Fitting a nanobody to bacterial dephospho-CoA kinase

How can a binder hold a surface where positive, negative and greasy side chains sit next to one another? This is the problem posed by a site on bacterial dephospho-CoA kinase, the enzyme that completes coenzyme A synthesis. Covering nonpolar atoms is generally favorable, but covering a charge strips away water that a polar partner must replace.

The target sequence: MILFGVTGGIGSGKTAVCNFLKEKKIPIIEADPLARDLTNHSPEIRQTLVAEFGKDVYLDSGNLNKDLLSQLVFSDAATRERVNQIIHPPVFKAIQDRVNQLKQENQSLAGVEAALIFESKMERILNAVIVVAAPMKKRIEWIKSRDGFSQEEILKRINSQMPLEEKIKRADYVIDNDHALSDLAEKVDELYNWLSSKI

The starting nanobody, a single antibody domain of 117 residues: QVQLQESGGGLVQAGGSLRLSCKASGITIDGLTMTWYRQAPGKERELVALILRGGITYTVDSVKGRFTISRDNVQNTVYLEMNNLKPEDTAVYYCNAYDRLLRLDYWGQGTQVTVSS

The predicted pose of the binder on its target:
């Protein structure tokens, strides 16, 4: 089975690419929701985080206290690395378990959609990484229309991640989402042919 | 020793064409991402075009349709075909080779491109 990743810059259109792939019956594992679910509900992650950082890293609701954890990891690179060491292995294991299930179902292709494939070093478990690119101007316009953020807030979020050009440099395949949605469908057809040649 | 040697730069009038070459020695480019960067005086180095190991290319918007990157793995050389050149394209152009497995960059010394109005 060929396991590929789909990533890109904020607002570049990776979800749209993945939706076209799903229309072709390719299973897509959505890693960001999976990680959120595990950090909120895994007793192992909770116990380790509480033991290292105190009970306040979780809210009374049982959900992760994102604000406190963000403050802890922002102020100290060693703390950030330790939090990643606690969270990443269970997330990667959950992804691998889903991959094993798909292999048992005789799937020949499967994808992982994730914003931070390179930042989390997820590419080490993938056969290929697909980067969805878009012009900065279009990314800003799409985020404004979708989420209502100011241009200043959008640029701050973009600058918090690995630059899109660095992601493209590391990619196995790049889709340039620089035109209309109908053009993207054709580019996903080409991507599908490329992925199928790897089987 | 890995070396990247750029050539083909020079002075050209606006609307003209140049072809840059980057010949590699001490490494084979077949498995590498090859990239052209440029740096104008007083500006940061910027990506212009790249070609992935599988032949997929990416070109930045400012030169899309005017510049074409290609590779010849037999000659161990990467090219940048530059057409309809503008004064804004004036810069030192650098070749870069990126090894994904080692996470290492190799850089050439650069070649000057000057576009007169």
């Amino acid at each position: 089975m060929i396991l590929f990743g789909v990533t890109g810059g904020i607002g570049s259109g990776k979800t749209a690419v993945c939706n076209f792939l799903k229309e072709k019956k390719i299973p897509i594992i959505e890693a960001d929701p999976l990680a959120r679910d595990l950090t909120n509900h895994s007793p192992e992650i909770r116990q380790t985080l509480v033991a290292e950082f105190g009970k306040d890293v979780y809210l009374d609701s049982g959900n992760l206290n994102k604000d406190l954890l963000s403050q802890l990891v922002f102020s100290d690179a060693a703390t950030r690395e330790r939090v990643n060491q606690i969270i990443h292995p269970p997330v990667f294991k959950a992804i691998q378990d889903r991959v094993n299930q798909l292999k048992q179902e005789n799937q020949s292709l499967a994808g992982v959609e994730a914003a931070l494939i390179f930042e989390s070093k997820m590419e080490r478990i993938l056969n290929a990484v697909i980067v969805v690119a878009a012009p900065m101007k279009k990314r800003i316009e799409w985020i404004k229309s979708r989420d209502g953020f100011s241009q200043e807030e959008i640029l701050k979020r973009i600058n918090s991640q690995m630059p899109l050009e660095e992601k493209i440099k590391r990619a196995d395949y790049v889709i340039d989402n620089d035109h209309a949605l109908s053009d993207l469908a054709e580019k996903v057809d080409e991507l599908y042919n490329w992925l199928s040649s790897k089987i | 020793q890995v070396q990247l040697q750029e050539s083909g730069g020079g002075l050209v009038q606006a609307g003209g064409s140049l072809r840059l070459s980057c010949k590699a020695s001490g490494i084979t480019i077949d498995g590498l991402t090859m990239t052209w960067y440029r740096q104008a005086p007083g500006k940061e180095r910027e990506l212009v075009a790249l070609i992935l190991r599988g032949g997929i290319t990416y070109t930045v918007d400012s030169v899309k349709g005017r510049f074409t990157i290609s590779r010849d793995n037999v000659q161990n050389t990467v090219y940048l075909e530059m057409n309809n050149l503008k004064p804004e394209d004036t810069a030192v152009y650098y070749c870069n080779a990126y090894d994904r497995l080692l996470r290492l960059d190799y850089w050439g010394q650069g070649t000057q491109v000057t576009v007169s109005s």

Positions are numbered sequentially along each chain, without an antibody numbering scheme. All structures here are computed, and every effect on binding is inferred from them rather than measured.

The site runs from a helix bearing the target's E165, I168, K169 and R170, through a loop at A171 and D172, into a strand with Y173, V174 and D176. The nanobody meets it with its three binding loops, CDR1 to CDR3, and part of its framework. Substitutions are always in the nanobody. Each mutant is built from and compared with the baseline, the best design up to that point.

Mutant 1 combines L52K, N96W and D105A. In CDR2, L52 rests against the target's A171, D172 and Y173; in CDR3, N96 grazes the target's K169 and D105 forms a salt bridge with it. How does the mutant compare?

Prediction: It ranks far lower, and no reliable binding arrangement emerges. A charge in a packed position, added bulk and a deleted salt bridge are all possible causes.

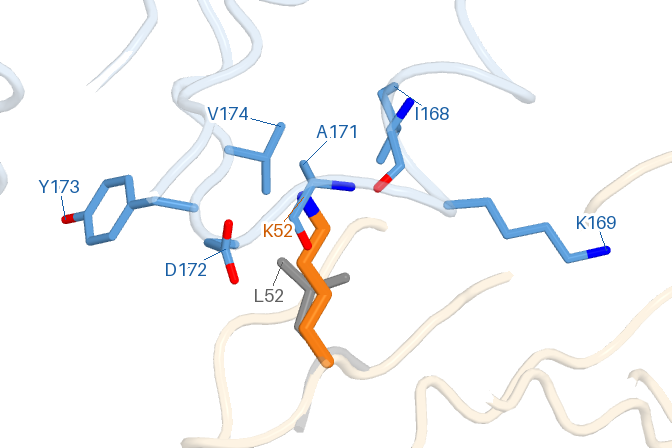
L52K overlaid on the baseline pose near target K169 and A171 to Y173, with the old side chain gray, the new one orange and target residues blue. In every panel, a dashed line is a polar contact in that particular model; the description keeps to bonds found in a majority of the models.

Mutant 2 carries R103D. In CDR3, R103 pairs with the target's E123 but also lies near its positive R124 and R170. What does reversing the charge do?

Prediction: The substitution is predicted to stabilize the complex. D103 forms a salt bridge with R170, and the nanobody's Y98 gains a hydrogen bond to the same arginine. Turning repulsion into attraction apparently outweighs losing E123. This mutant becomes the baseline.

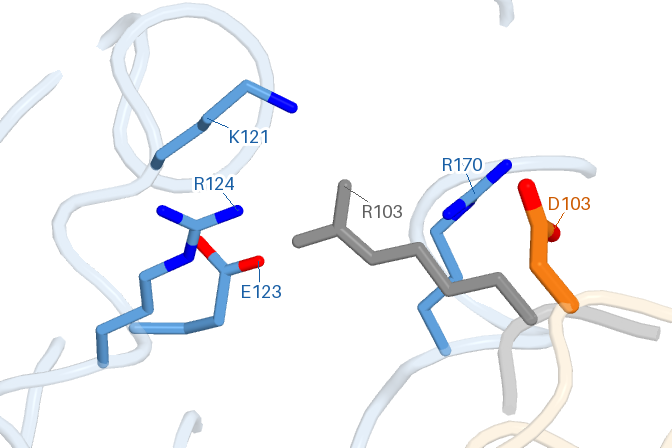
R103D with target K121, E123, R124 and R170.

Mutant 3 carries Y98R. This CDR3 tyrosine lies against the target's K169 and R170 and hydrogen-bonds to the latter. Can arginine take its place?

Prediction: The mutant scores far below the baseline and cannot be placed with confidence. A positive side chain beside two positive target residues probably causes repulsion.

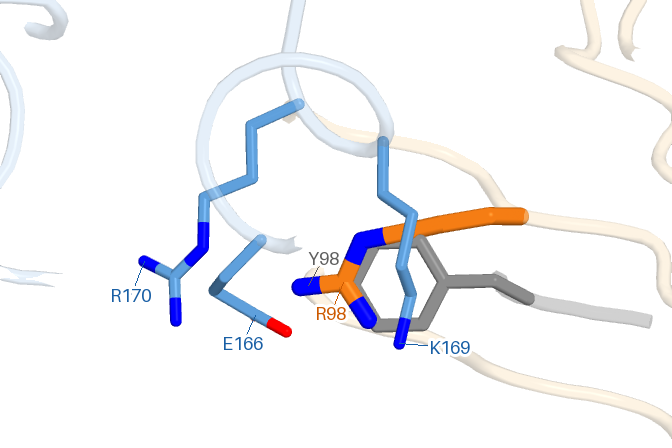
Y98R with target E166, K169 and R170.

Mutant 4 combines L50K, R53K and Y98D. In CDR2, L50 touches the target's I168 and R53 pairs with its D172, while Y98 covers K169 and R170. What follows?

Prediction: Predicted affinity decreases sharply, with no dependable pose. Aspartate might complement the nearby positive charges, but it gives up the ring's packing, and K50 puts a charge by nonpolar I168. These effects cannot be separated.

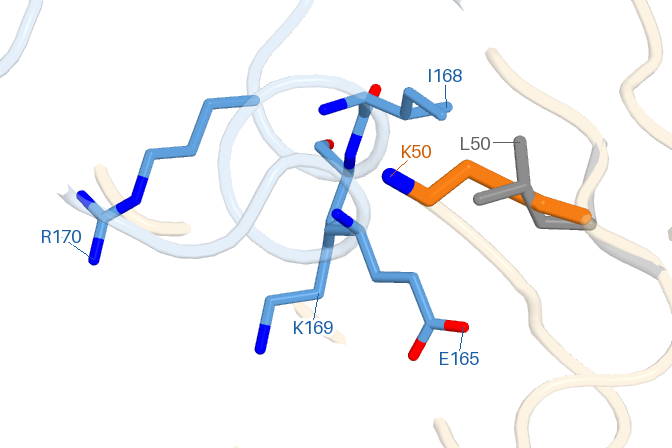
L50K overlaid on the baseline pose near target E165, I168, K169 and R170.

Mutant 5 carries G54L. This CDR2 glycine has no consistent contact with the target. Does adding a side chain matter?

Prediction: The ranking is essentially unchanged. L54 only brushes the target's W194 and K198, probably burying too little surface to count. The baseline keeps its glycine.

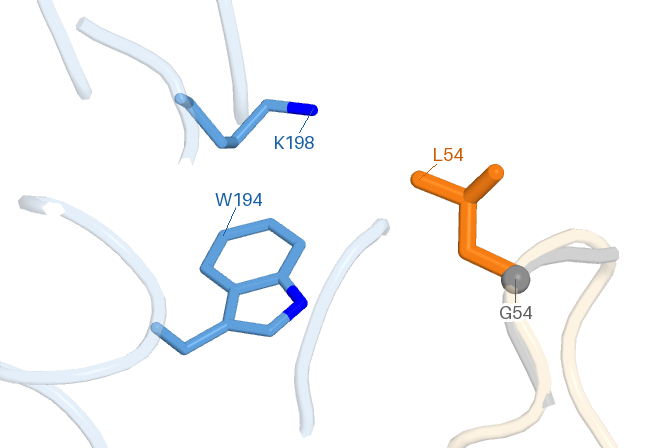
G54L with target W194 and K198.

Mutant 6 combines I56V, T57D and R100W. I56 in CDR2 leans on the target's Y173, and T57 skims V174. R100 in CDR3 lies along the target's R170, hydrogen-bonds to its backbone and pairs with D172. How do the replacements fare?

Prediction: They are predicted to destabilize the complex greatly, leaving its geometry uncertain. Tryptophan cannot reproduce the arginine's salt bridge, although the shorter V56 or charged D57 could also contribute.

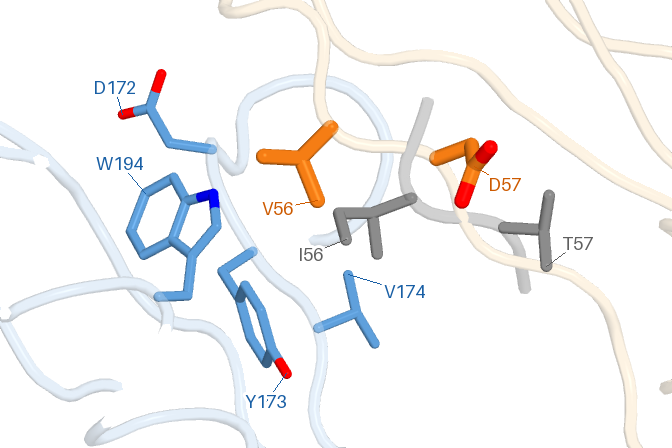
I56V and T57D with target D172, Y173, V174 and W194.

Mutant 7 combines R53D, D103E and D105S. The original residues form salt bridges with the target's D172, R170 and K169, respectively. What is the effect?

Prediction: Predicted affinity is much lower. D53 and E103 make no lasting contact, S105 hardly reaches K169, and the nanobody's Y98 loses its hydrogen bond to R170. The combined loss of charge pairs is the likely cause; even E103, still acidic, does not keep its partner here.

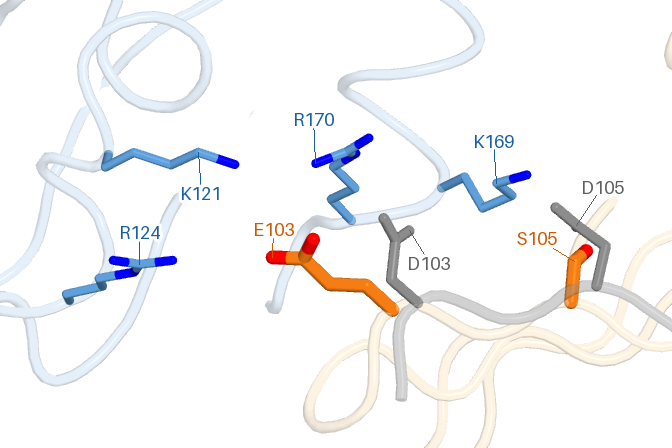
D103E and D105S with target K121, R124, K169 and R170.

Mutant 8 carries T57I. The threonine makes only glancing contact with the target's V174. What does a more hydrophobic residue do here?

Prediction: The mutant scores about level with the baseline and is not carried forward. I57 has no persistent target contact, suggesting that this side chain lies outside the working interface.

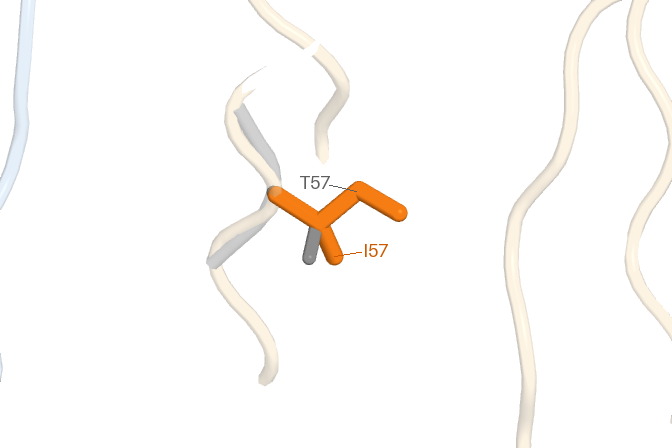
T57I, with no target residue close enough to be drawn.

Mutant 9 carries D103I. The aspartate pairs with the target's R170. How does an uncharged, branched side chain compare?

Prediction: Predicted affinity decreases. I103 does not engage the target, and the hydrogen bond from the nanobody's Y98 to R170 disappears. This suggests that aspartate contributes an attraction of its own, beyond removing the original arginine's repulsion.

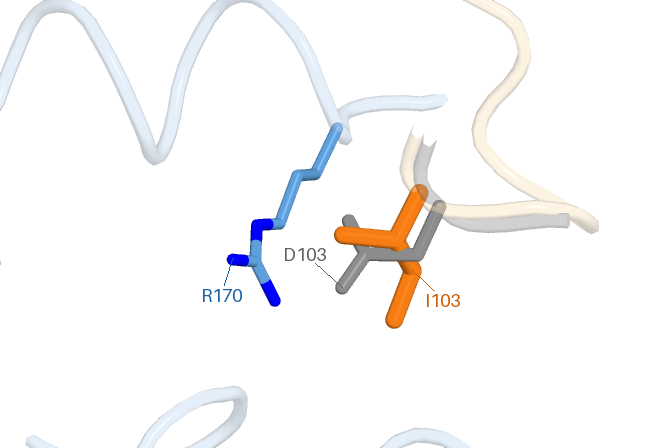
D103I with target R170.

Mutant 10 combines G54L, Y98L and D105E. G54 is out of contact, Y98 packs against the target's K169 and R170 with a hydrogen bond to R170, and D105 pairs with K169. Where does it rank?

Prediction: It ranks higher and becomes the baseline, carrying all three substitutions forward. L98 lies against K169, E105 keeps the salt bridge, and L54 brushes W194 and K198. The nanobody's N96 and framework Y37 hydrogen-bond to K169, and Y37 also bonds to E165, while framework D61 loses contact with the target's P135. A better fit around K169 may explain the gain. G54L made little difference alone, which points toward the CDR3 pair, but neither member is isolated.

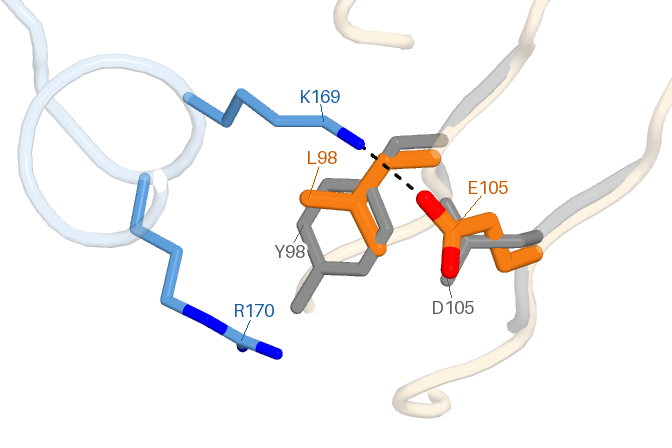
Y98L and D105E with target K169 and R170.

Mutant 11 combines L54Y, R100A and E105P. L54 is at the fringe by the target's W194 and K198. R100 bonds to the backbone of R170 and A171 and pairs with D172, while E105 pairs with K169. What happens?

Prediction: The mutant scores far below the baseline. Y54 settles against D172 and W194, but A100 and P105 are out of contact, and the nanobody's N96 loses its bond to K169. The added packing apparently cannot repay the lost polar interactions.

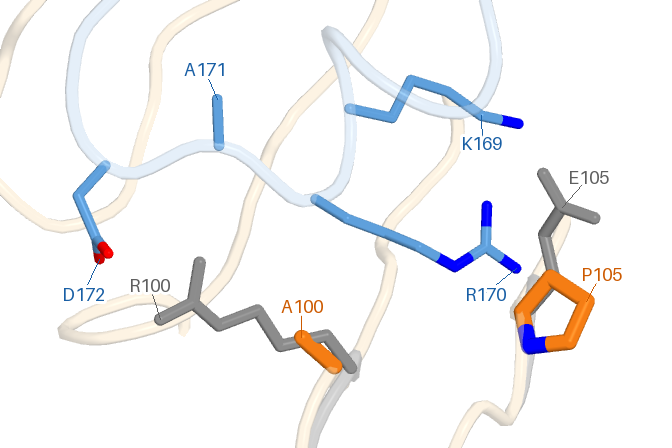
R100A and E105P with target K169, R170, A171 and D172.

Mutant 12 carries L52S. The leucine now nestles among the target's K169, A171, D172 and Y173. How does a small polar residue do?

Prediction: Predicted affinity is lower. S52 hydrogen-bonds to the backbone of D172, and the nanobody's R53 and L54 also press against that residue. However, its T33 and L50 stop packing against K169, and Y37 loses its bond to E165. Leucine seems to fill a space that helps seat its neighbors.

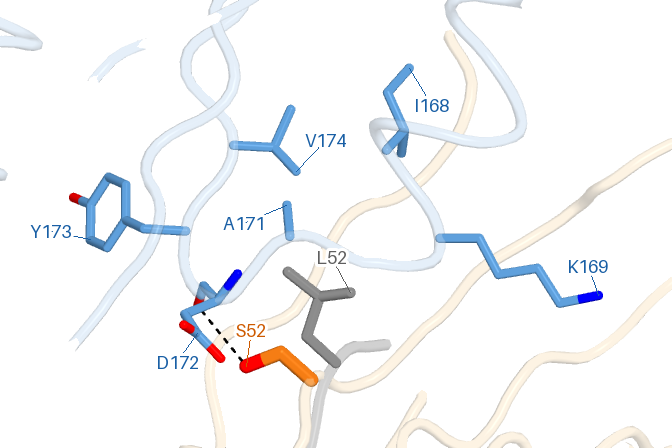
L52S with target I168, K169 and A171 to V174.

Mutant 13 combines L52K, I56W and N96A. L52 spans the target's K169 and A171 to Y173, I56 touches Y173, and N96 hydrogen-bonds to K169. What is the result?

Prediction: It ranks far lower, without a trustworthy pose. Lysine at 52 again accompanies a large loss, but the bulky W56 and the missing hydrogen bond prevent assigning it sole blame.

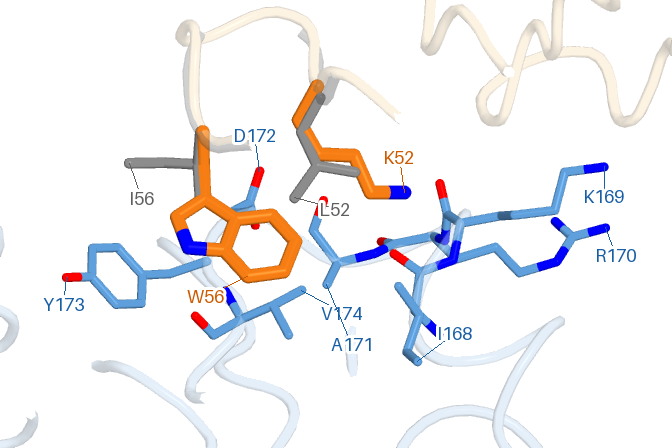
L52K and I56W overlaid on the baseline pose near target I168 to V174.

Mutant 14 combines T33Q, L50W and L52H. T33 in CDR1 touches the target's K169 and hydrogen-bonds to its backbone, L50 covers I168 and K169, and L52 sits against K169 and the following loop. How are larger side chains received?

Prediction: A large destabilization is predicted, and the nanobody has no well-defined placement. Crowding around K169 is plausible, though there are no reliable contacts to confirm it.

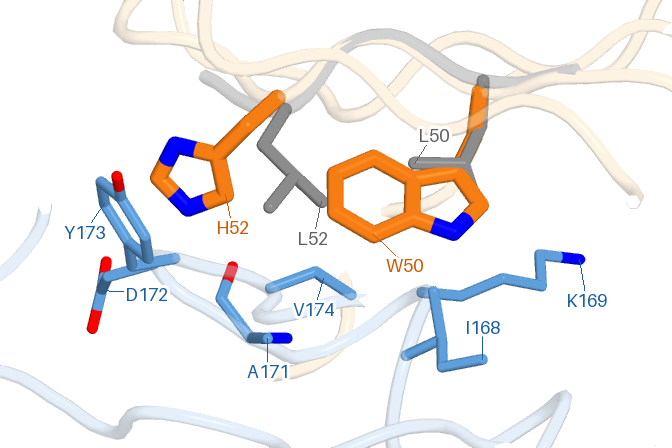
L52H and L50W overlaid on the baseline pose near target I168, K169 and A171 to V174.

Mutant 15 combines L50I, Y58R and D103L. L50 contacts the target's I168 and K169, Y58 in CDR2 stretches across A133, I168, V174 and D176, and D103 pairs with R170. How does predicted affinity respond?

Prediction: It decreases. R58 touches V174 and pairs with D176, but the nanobody's framework K64 loses its salt bridges to D176 and D178. I50 retains only K169, and L103 scarcely meets R170. The nanobody's L54 gains contact with D172, while R100 loses its bond to A171. Uncovering I168 and giving up charge pairs probably outweigh the gains.

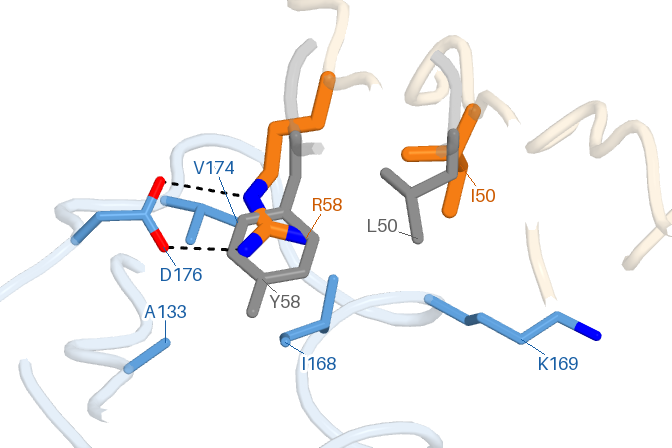
Y58R and L50I with target A133, I168, K169, V174 and D176.

Mutant 16 carries L52I. Leucine fits against the target's K169, A171, D172 and Y173. What does its isomer do?

Prediction: The mutant scores far below the baseline, and no convincing pose is found. Contacts cannot explain so large a loss. Isoleucine branches closer to the backbone, so shape may matter here as well as hydrophobicity.

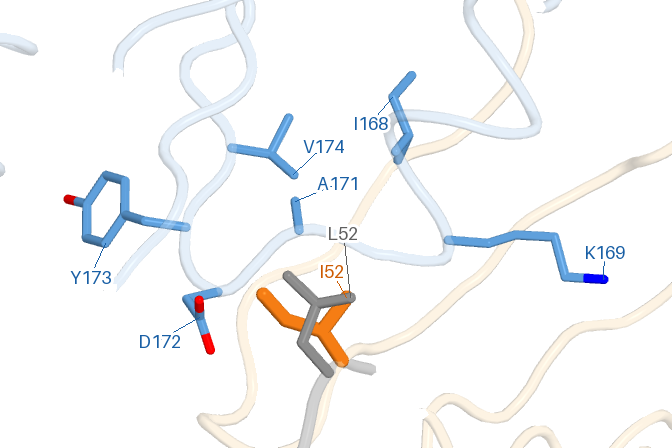
L52I with target I168, K169 and A171 to V174.

Mutant 17 combines L52Y, I56R and E105H. L52 lies between the target's K169 and Y173, I56 touches Y173, and E105 pairs with K169. How does this set compare?

Prediction: Predicted affinity is much lower. Y52 hydrogen-bonds to the backbone of I168 and contacts A171, D172 and V174; R56 bonds to Y173 and reaches W194; H105 just skims E166 and R170. The nanobody's R53 and L54 also gain contacts. Yet the salt bridge to K169 is gone, as are the nanobody's T33 packing against K169, its Y37 bond to E165 and its K64 pairing with D178. The new contacts apparently do not compensate.

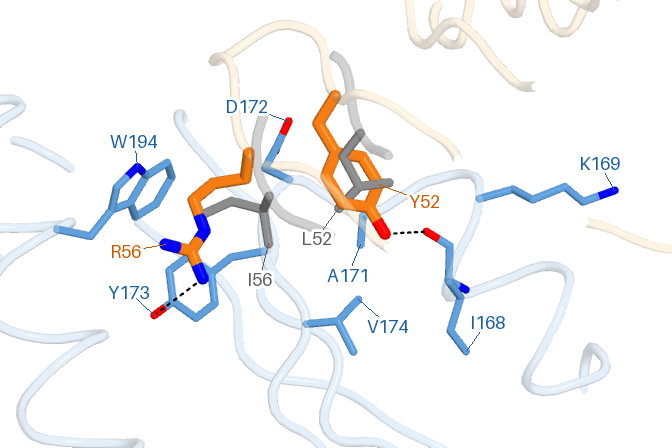
L52Y and I56R with target I168, K169, A171 to V174 and W194.

The best design overall is mutant 10, which differs from the start by G54L, Y98L, R103D and D105E. It ranks far higher than the starting nanobody, although its predicted interface is only moderately confident.

Its sequence: QVQLQESGGGLVQAGGSLRLSCKASGITIDGLTMTWYRQAPGKERELVALILRLGITYTVDSVKGRFTISRDNVQNTVYLEMNNLKPEDTAVYYCNALDRLLDLEYWGQGTQVTVSS

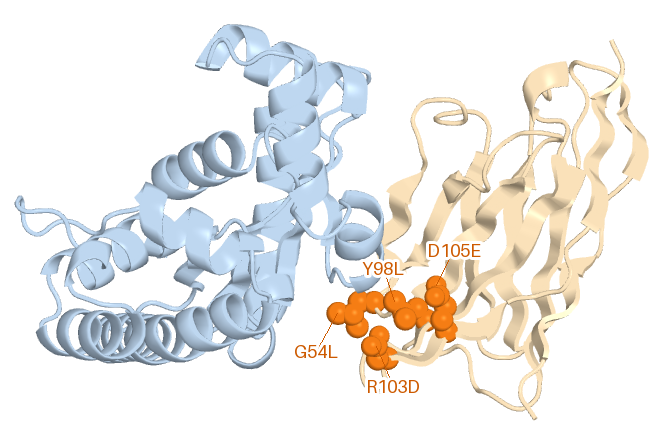
The whole final complex, with the target pale blue, the nanobody pale orange and the side chains that differ from the start as orange spheres.

What does this target want from a binder? The predictions favor surrounding the target's K169 with both packing and polar partners: the nanobody's T33, L50, L52 and L98 against it, Y37 and N96 hydrogen-bonding to it, and an acid at 105 balancing its charge. They favor aspartate at 103 facing the target's R170, and leucine specifically at 52. They also favor retaining R53 and R100 opposite the target's D172, I56 and Y58 along its strand, and K64 by its D176 and D178, although none of these was changed alone.

Nanobody positions 54 and 57 appear to offer little from extra hydrophobic surface. The predictions argue against arginine at 98 or 103 near the target's positive helix residues, against shrinking or reshaping L52, and against trading established salt bridges for new contacts at the rim.